An antibody Fv against a bacterial HicB family antitoxin

The target, a type II toxin-antitoxin system HicB family antitoxin: MFSTYTAKYIKIKSGYMGQLVEWPEIITEGRNLEECREELKDVSQEMILAYRQQGKEIPAGGSLLGK

The starting Fv: VH: QVQLPESGPRLVKPSETLSLTCSVSGESIISSFGYNTWIRQHPGKGLEWIGNIYNNGITNYSPSLKTRLTISIDTSKNQFYLRLNSATAADTAVYYCARRSRRSYSSGVFRKYQYVWGQGTTVTVSS VL: DIVMTQSPLSLPVTPGEPASISCRSSQSPVGSLPSKRLDWYLQKPGQSPQLLIYLTSKRFSGVPDRFSGSGSGTYFTLKISRVEAEDVGVYYCMQSAQLPRTFGQGTKVEIK

Predicted starting complex, target first:
Amino acid sequence: MFSTYTAKYIKIKSGYMGQLVEWPEIITEGRNLEECREELKDVSQEMILAYRQQGKEIPAGGSLLGK
Amino acid sequence: QVQLPESGPRLVKPSETLSLTCSVSGESIISSFGYNTWIRQHPGKGLEWIGNIYNNGITNYSPSLKTRLTISIDTSKNQFYLRLNSATAADTAVYYCARRSRRSYSSGVFRKYQYVWGQGTTVTVSS
Amino acid sequence: DIVMTQSPLSLPVTPGEPASISCRSSQSPVGSLPSKRLDWYLQKPGQSPQLLIYLTSKRFSGVPDRFSGSGSGTYFTLKISRVEAEDVGVYYCMQSAQLPRTFGQGTKVEIK
Repeated sequence: MFSTYTAKYIKIKSGYMGQLVEWPEIITEGRNLEECREELKDVSQEMILAYRQQGKEIPAGGSLLGK
Repeated sequence: QVQLPESGPRLVKPSETLSLTCSVSGESIISSFGYNTWIRQHPGKGLEWIGNIYNNGITNYSPSLKTRLTISIDTSKNQFYLRLNSATAADTAVYYCARRSRRSYSSGVFRKYQYVWGQGTTVTVSS
Repeated sequence: DIVMTQSPLSLPVTPGEPASISCRSSQSPVGSLPSKRLDWYLQKPGQSPQLLIYLTSKRFSGVPDRFSGSGSGTYFTLKISRVEAEDVGVYYCMQSAQLPRTFGQGTKVEIK
């Protein structure tokens, strides 16, 4: 269900800041929305790998929103 | 400009601990999301991923080394470390550190995607 | 563990000619999205590895456009459209879709 997370974006001076609603520790920046979205995806994939290897519970996504 | 010199003893006796330091210069290790990696290369062989540590202290270890392996980070010194206990001759290799970092916009300076390797340090485990 | 198998292991080339290196994974990554986490590195003689291609097909900054990457599923290819003398060294693929991260065994490219 890695694609079930909801992203929010905030305009900042140098571009955009993006953050996962369901997993707020996942936060990144990009020059534009597309780049910011790509960075969020990469960081999310890294954190999923890390949590799984450590046996940590991955926060549940917003599965009802159609992601 | 980001650089990652590796340092530590080049000769380690069997059963002792292999300890290396990666010093990150040219950016703060905590300034943006990134992860810090150790990789090694045995004589005449290919590359082997050892493990990595993220800025928040979370680690991933190669399963074959996990029981002997500790990777740690000291953000105040801008360094991360490799410790491999109970060294054997099989641990003889060139050790690389590498760091992948995301864009950072702090201080108004834009940085592109960075992926930097150290120059490598040879560690020999021998009597 | 995902085993990455490169072919060929040795590739003698003539400058100006094309070259192609393949990398095959022992299993498909879970889901289609993680399958794109495939990198290519070049280790020139006496140097540390350098990133050429990431996410299967994206050239890293400063890498000449004669290098291209492609692939999907379990099969990936690095192509050099016109080999130059500076391209000699050992090429490695690496997957980061699953832990442990794993490299191919390397392909040595040399001038014949």

The site centred on a helical stretch of the target from Glu35 to Gln54, acidic in its first part, and extended to the strand at Ile27 to Gly30 and nearby loops. Binder residues are marked HC (heavy chain) or LC (light chain) and numbered sequentially along each chain; unmarked residues belong to the target. Nothing was tested at the bench, so all structures and effects on binding are model predictions. Each mutant was made from, and compared with, the best design so far, called the working design.

1. With HC Y35H, HC R102N and LC R37H, predicted affinity fell sharply. HC Tyr35 in CDR-H1 had rested against Glu46, HC Arg102 in CDR-H3 had hydrogen-bonded to Thr28 and the Ile27 backbone, and LC Arg37 in CDR-L1 had paired with Asp42 and Glu46. The mutant could not be placed reliably. Losing positive charge opposite an acidic helix may have hurt, but no single change could be blamed.

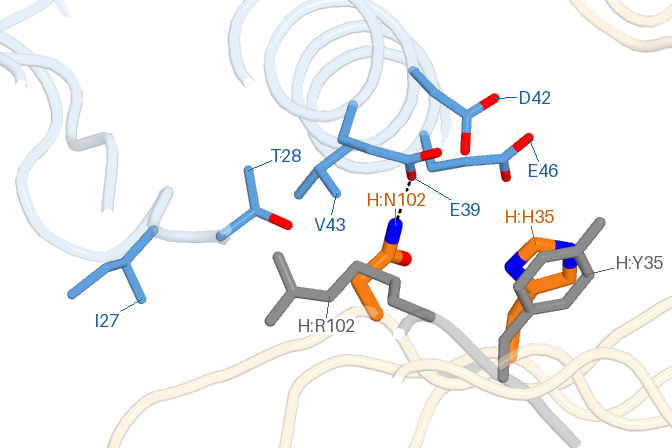
HC R102N and HC Y35H near target Ile27, Thr28, Asp42 and Glu46, with old side chains gray, new ones orange and target residues blue. The close-ups each come from a single predicted structure, whose polar contacts are dashed; some don't hold up in repeat predictions, and the text doesn't count them.

2. The mutant carrying HC R100T, LC R37P and LC L99E was expected to be a much weaker binder. HC Arg100 in CDR-H3 and LC Arg37 had both formed salt bridges to Asp42, while LC Leu99 in CDR-L3 had lain against Leu49 and Gln53. No dependable binding mode emerged. Removing arginines while adding a carboxylate probably suited this acidic surface poorly, and proline may have distorted CDR-L1.

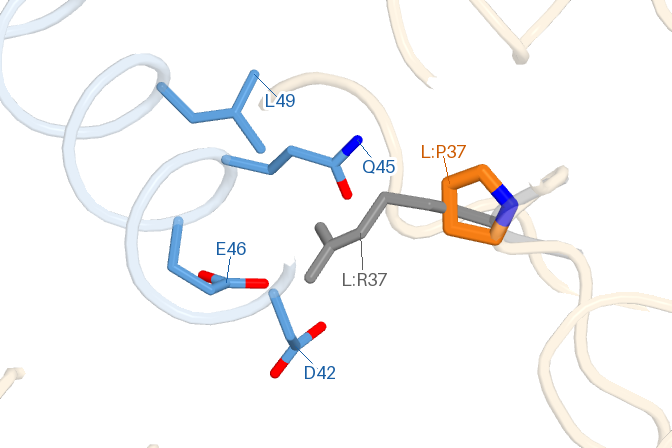
LC R37P, laid onto the earlier design's pose, with target Asp42, Gln45, Glu46 and Leu49.

3. LC R101G alone had a strongly negative predicted effect. This CDR-L3 arginine had formed a salt bridge with Glu46, and with glycine there the Fv had no well-defined position on the target. The charge pair therefore looked like an anchor, although glycine could also have loosened the loop.

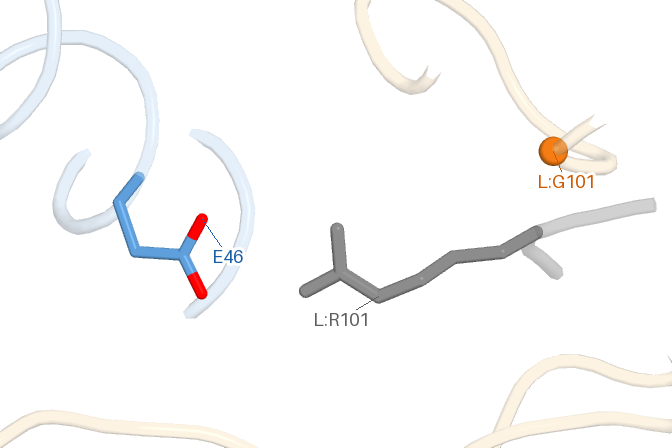
LC R101G with target Glu46.

4. Combining HC F33E with HC R100P lowered predicted affinity steeply. HC Phe33 in CDR-H1 had covered Val43 and Met47, and HC Arg100 had paired with Asp42. The mutant's placement was uncertain. A carboxylate facing nonpolar side chains, the lost salt bridge and a constrained CDR-H3 backbone were all plausible causes.

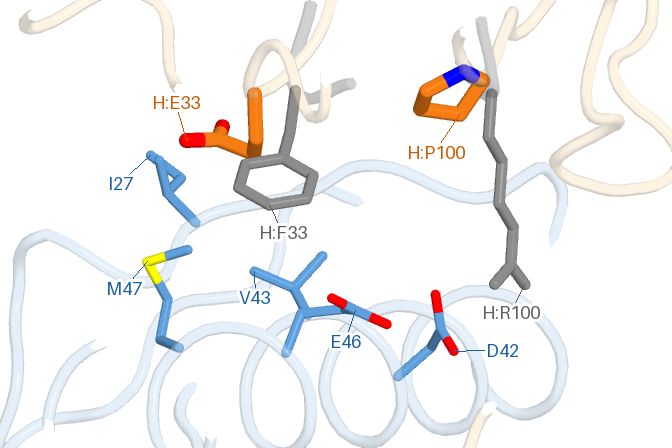
HC F33E and HC R100P, laid onto the earlier design's pose, with target Asp42, Val43 and Met47.

5. HC N60S, HC R102A and LC R37Y together left predicted affinity about level, so the starting design stayed. HC Ser60 in CDR-H2 touched Ala50 as the asparagine had. HC Ala102 gave up the hydrogen bonds to the strand and sat against Glu39, while LC Tyr37 retained contact with Gln45 without the salt bridges. New contacts, from HC Ile58 to Lys56 and HC Lys66 to Gln53, may have compensated. Neither arginine was indispensable in this setting, so their loss was not a sufficient explanation for mutant 1.

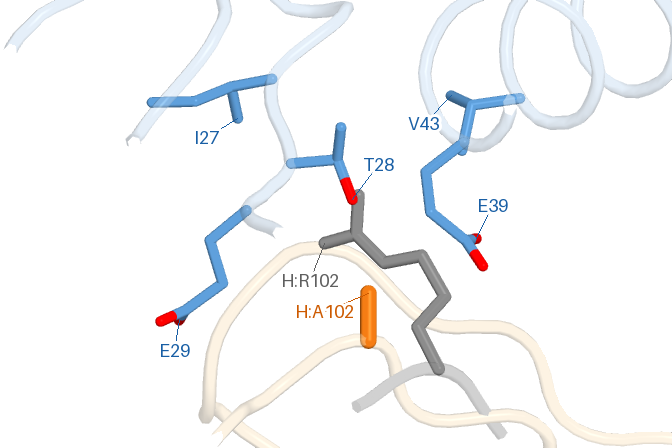
HC R102A with target Ile27, Thr28 and Glu39.

6. For HC F110Y with HC Y113R, both in CDR-H3, the predicted effect was positive, and this became the working design. HC Phe110 had leaned on Arg31, whereas the tyrosine met Ser14. HC Tyr113 had touched Glu39 and hydrogen-bonded to Asp42; the arginine formed a salt bridge with Glu39. HC Arg102 also gained one with Asp42. Better charge matching along the helix was a likely reason, though neither change was tried alone.

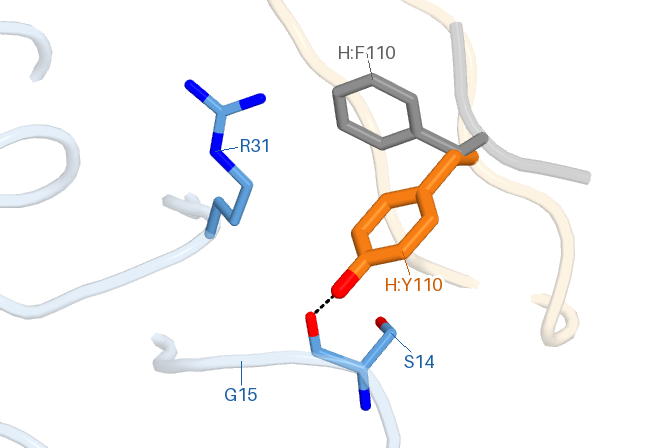
HC F110Y with target Ser14, Gly15 and Arg31.

7. Predicted affinity dropped heavily with HC Y35T, HC S106Q and LC L99R. HC Tyr35 had contacted Glu46 and LC Leu99 had contacted Leu49 and Gln53, while HC Ser106 in CDR-H3 had no stable partner. No trustworthy complex was obtained. Shrinking the aromatic side chain or placing a charge against Leu49 could each have been costly. Both positions had also been changed in earlier large losses, but never in isolation.

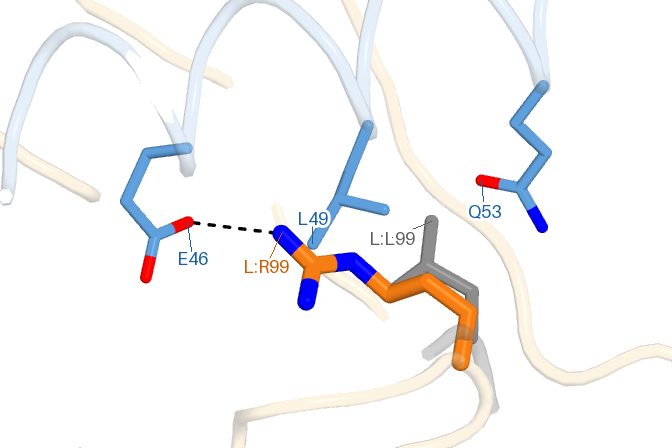
LC L99R with target Glu46, Leu49 and Gln53.

8. The single mutant HC R103P was expected to be a stronger binder and was carried forward. This CDR-H3 arginine had paired with Glu35, but it also sat close to the like charge of Arg31. Proline lay against Glu35 and Glu39 instead, and HC Tyr110 lost its contact with Ser14. Relief of repulsion, perhaps with a stiffer loop, apparently outweighed the lost salt bridge.

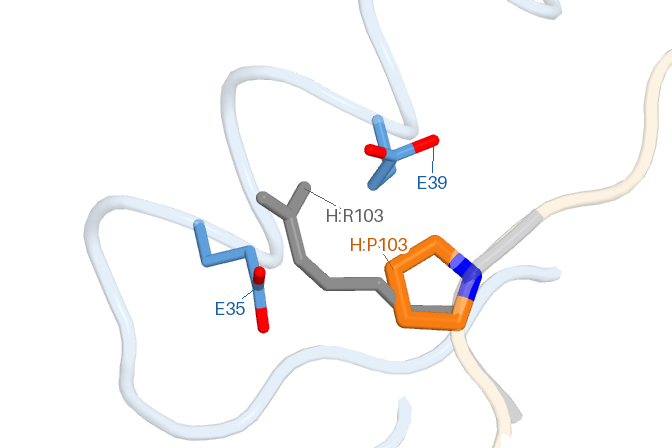
HC R103P with target Glu35 and Glu39.

9. Predicted affinity rose with HC F33I, HC Y105A and LC P34G, and all three entered the working design. HC Ile33 left the phenylalanine's place on Val43 and Met47 and only grazed Ile27 and Thr28. In CDR-H3, HC Ala105 lost the tyrosine's packing against Ile12 and Glu29 but kept the Ser14 contact and the backbone hydrogen bond to Glu29. In CDR-L1, LC Gly34 made a backbone hydrogen bond to Gln45, where proline had made no lasting contact. HC Gly108 and LC Leu33 gained backbone hydrogen bonds to Ser14 and Lys41, respectively. Smaller residues may have let the loops settle closer, although the credit could not be divided.

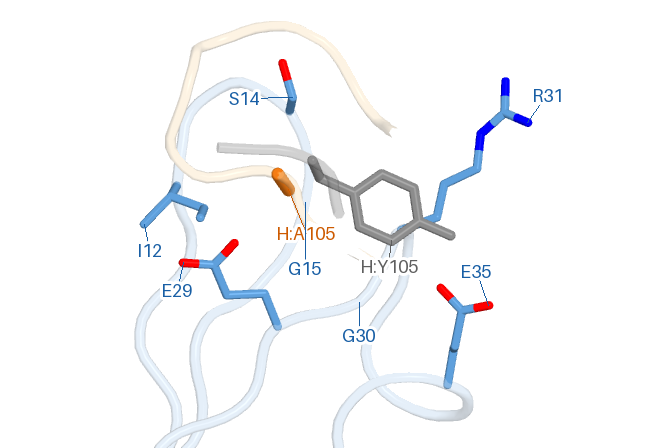
HC Y105A with target Ile12, Ser14, Glu29 and Arg31.

10. HC R100N, HC G108T and LC L99N together had a negative predicted effect. HC Arg100 by now only brushed Asp42, and asparagine found no partner. HC Thr108 lost the glycine's backbone hydrogen bond to Ser14, while LC Asn99 still met Leu49 and Gln53, though with a more polar side chain. HC Pro103 and HC Ala105 also lost packing contacts, suggesting that CDR-H3 had eased away from the target.

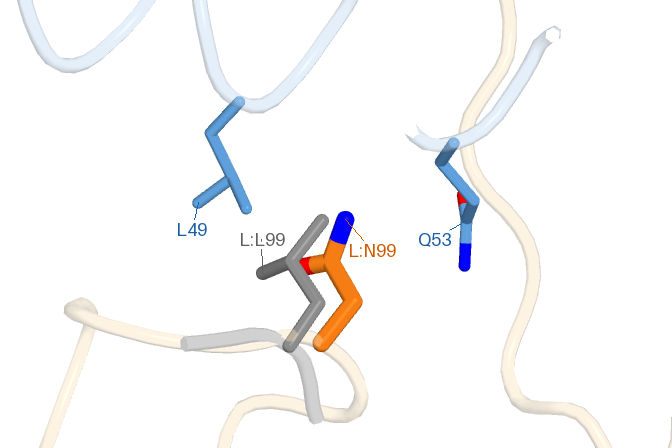
LC L99N with target Leu49 and Gln53.

11. LC K58N made no real difference to predicted affinity and was not kept. The CDR-L2 lysine had formed a salt bridge with Glu38, and asparagine made no persistent contact. That pair evidently contributed little, in contrast to the one lost in mutant 3.

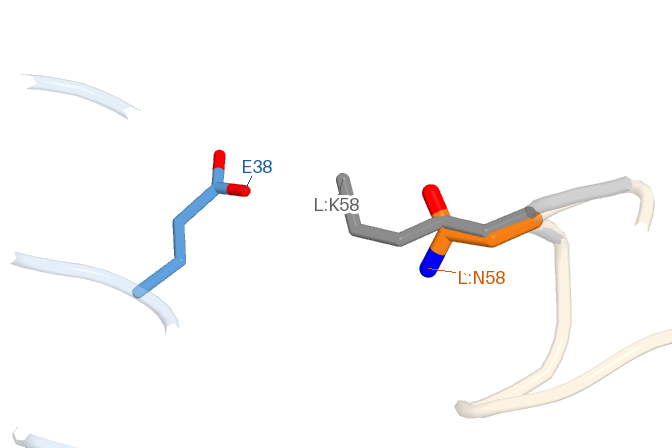
LC K58N with target Glu38.

12. The predicted effect of HC G34A with LC S32D was neutral, and the working design stood. HC position 34 in CDR-H1 had no steady contact either way. LC Ser32 in CDR-L1 had touched Ile48; aspartate kept that contact, hydrogen-bonded to Gln45 and formed a salt bridge with Arg52. However, hydrogen bonds from HC Thr59 to Gln54 and LC Ser35 to Gln45 disappeared, perhaps cancelling the gain.

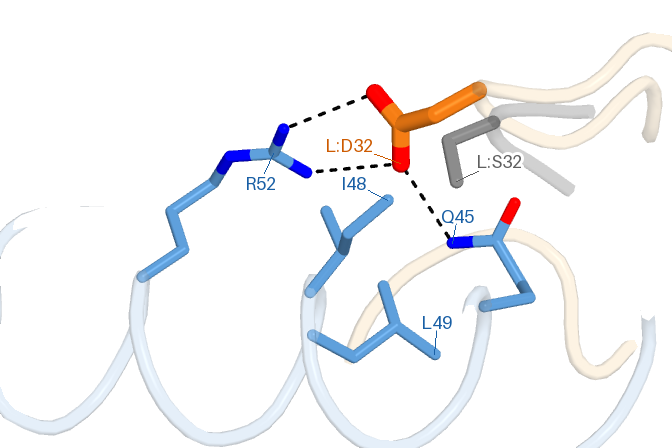
LC S32D with target Gln45, Ile48 and Arg52.

13. With LC Q98M, predicted affinity held steady, and the change was set aside. Glutamine and methionine at this CDR-L3 position both only skimmed Leu49, so the more hydrophobic side chain probably had little to bury.

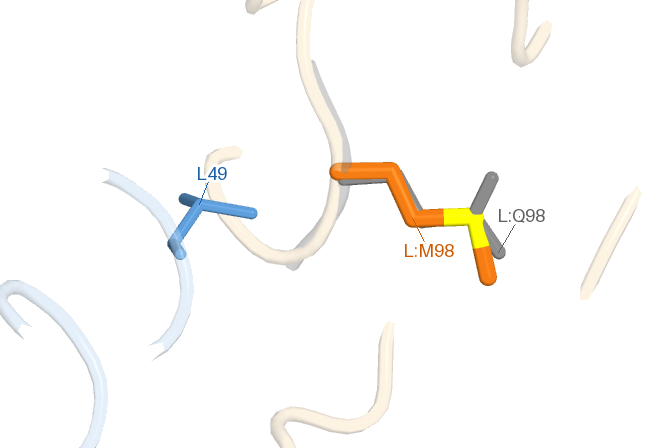
LC Q98M with target Leu49.

14. The mutant pairing HC R111N with LC S32D was expected to bind about as well as the working design, which it did not replace. Neither residue at HC position 111 in CDR-H3 engaged the target consistently. LC Asp32 again added Gln45 and Arg52 to the serine's Ile48 contact, and also reached Phe2. The same hydrogen bonds were lost as in mutant 12, suggesting that the aspartate traded interactions without a net benefit.

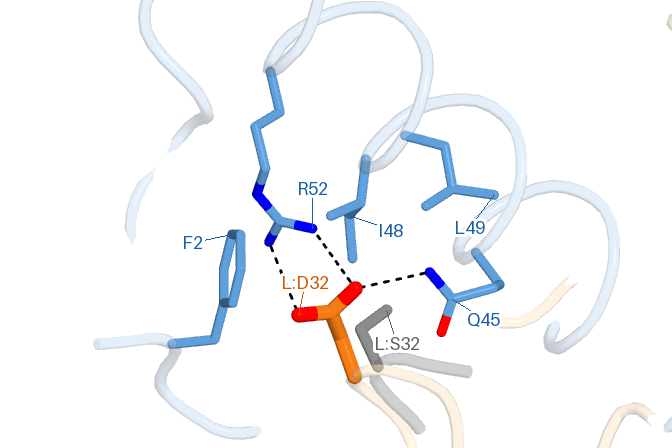
LC S32D with target Phe2, Gln45, Ile48 and Arg52.

15. HC R102Y, HC G108H and LC R101T brought a large fall in predicted affinity. HC Arg102 had by now been pairing with Glu39 and Asp42 and lying against Val43; tyrosine instead rested on Glu46, with the Fv bound in a different orientation. HC His108 lost the backbone hydrogen bond to Ser14, and LC Thr101 lost the Glu46 salt bridge. Given mutant 3, removing LC Arg101 may have been enough, though the other changes could have contributed.

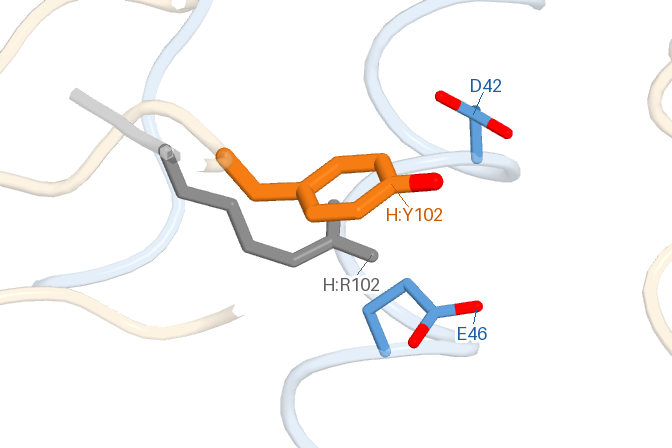
HC R102Y, with the old binder laid onto the new pose, near target Asp42 and Glu46.

The best design was mutant 9, carrying HC F33I, R103P, Y105A, F110Y and Y113R together with LC P34G. It had a confidently modelled interface and was expected to be a much stronger binder than the start.

Its sequence: VH: QVQLPESGPRLVKPSETLSLTCSVSGESIISSIGYNTWIRQHPGKGLEWIGNIYNNGITNYSPSLKTRLTISIDTSKNQFYLRLNSATAADTAVYYCARRSRPSASSGVYRKRQYVWGQGTTVTVSS VL: DIVMTQSPLSLPVTPGEPASISCRSSQSPVGSLGSKRLDWYLQKPGQSPQLLIYLTSKRFSGVPDRFSGSGSGTYFTLKISRVEAEDVGVYYCMQSAQLPRTFGQGTKVEIK

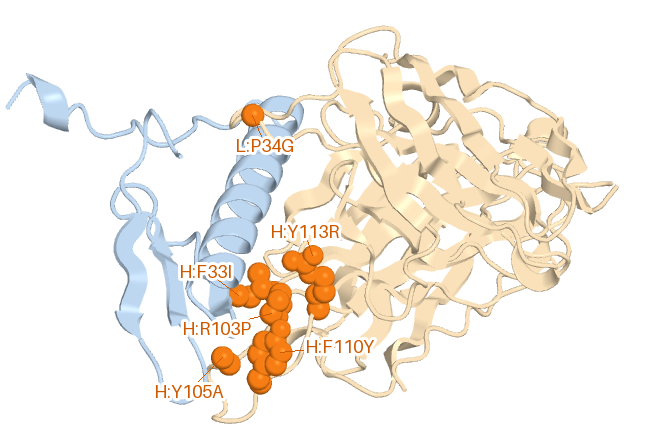
The whole final complex, with the target pale blue, the binder pale orange and side chains that differ from the start as orange spheres.

The predictions favored a binder that met the acidic helix with well-placed arginines. LC Arg101 against Glu46 had the clearest support. HC Arg102 paired with Glu39 and Asp42, HC Arg113 with Glu39, and LC Arg37 with Asp42 and Glu46, although HC Arg102 and LC Arg37 had been replaceable early on. Near Arg31, proline at HC position 103 was preferred to arginine.

Small residues at HC positions 105 and 108 and LC position 34 went with backbone hydrogen bonds to Glu29, Ser14 and Gln45. The best design also kept aromatic HC Tyr35 on Glu46 and nonpolar LC Leu99 on Leu49, while CDR-H2 held the far end of the helix through HC Tyr54, HC Ile58 and neighboring polar groups.

Above all, the predictions argued against removing LC Arg101. Less certainly, since these changes came in combinations, they disfavored replacing HC Tyr35 or HC Arg100, enlarging HC Gly108, and putting charged or polar side chains at LC position 99. Salt bridges to Glu38 or Arg52, at the edges of the site, offered little predicted benefit.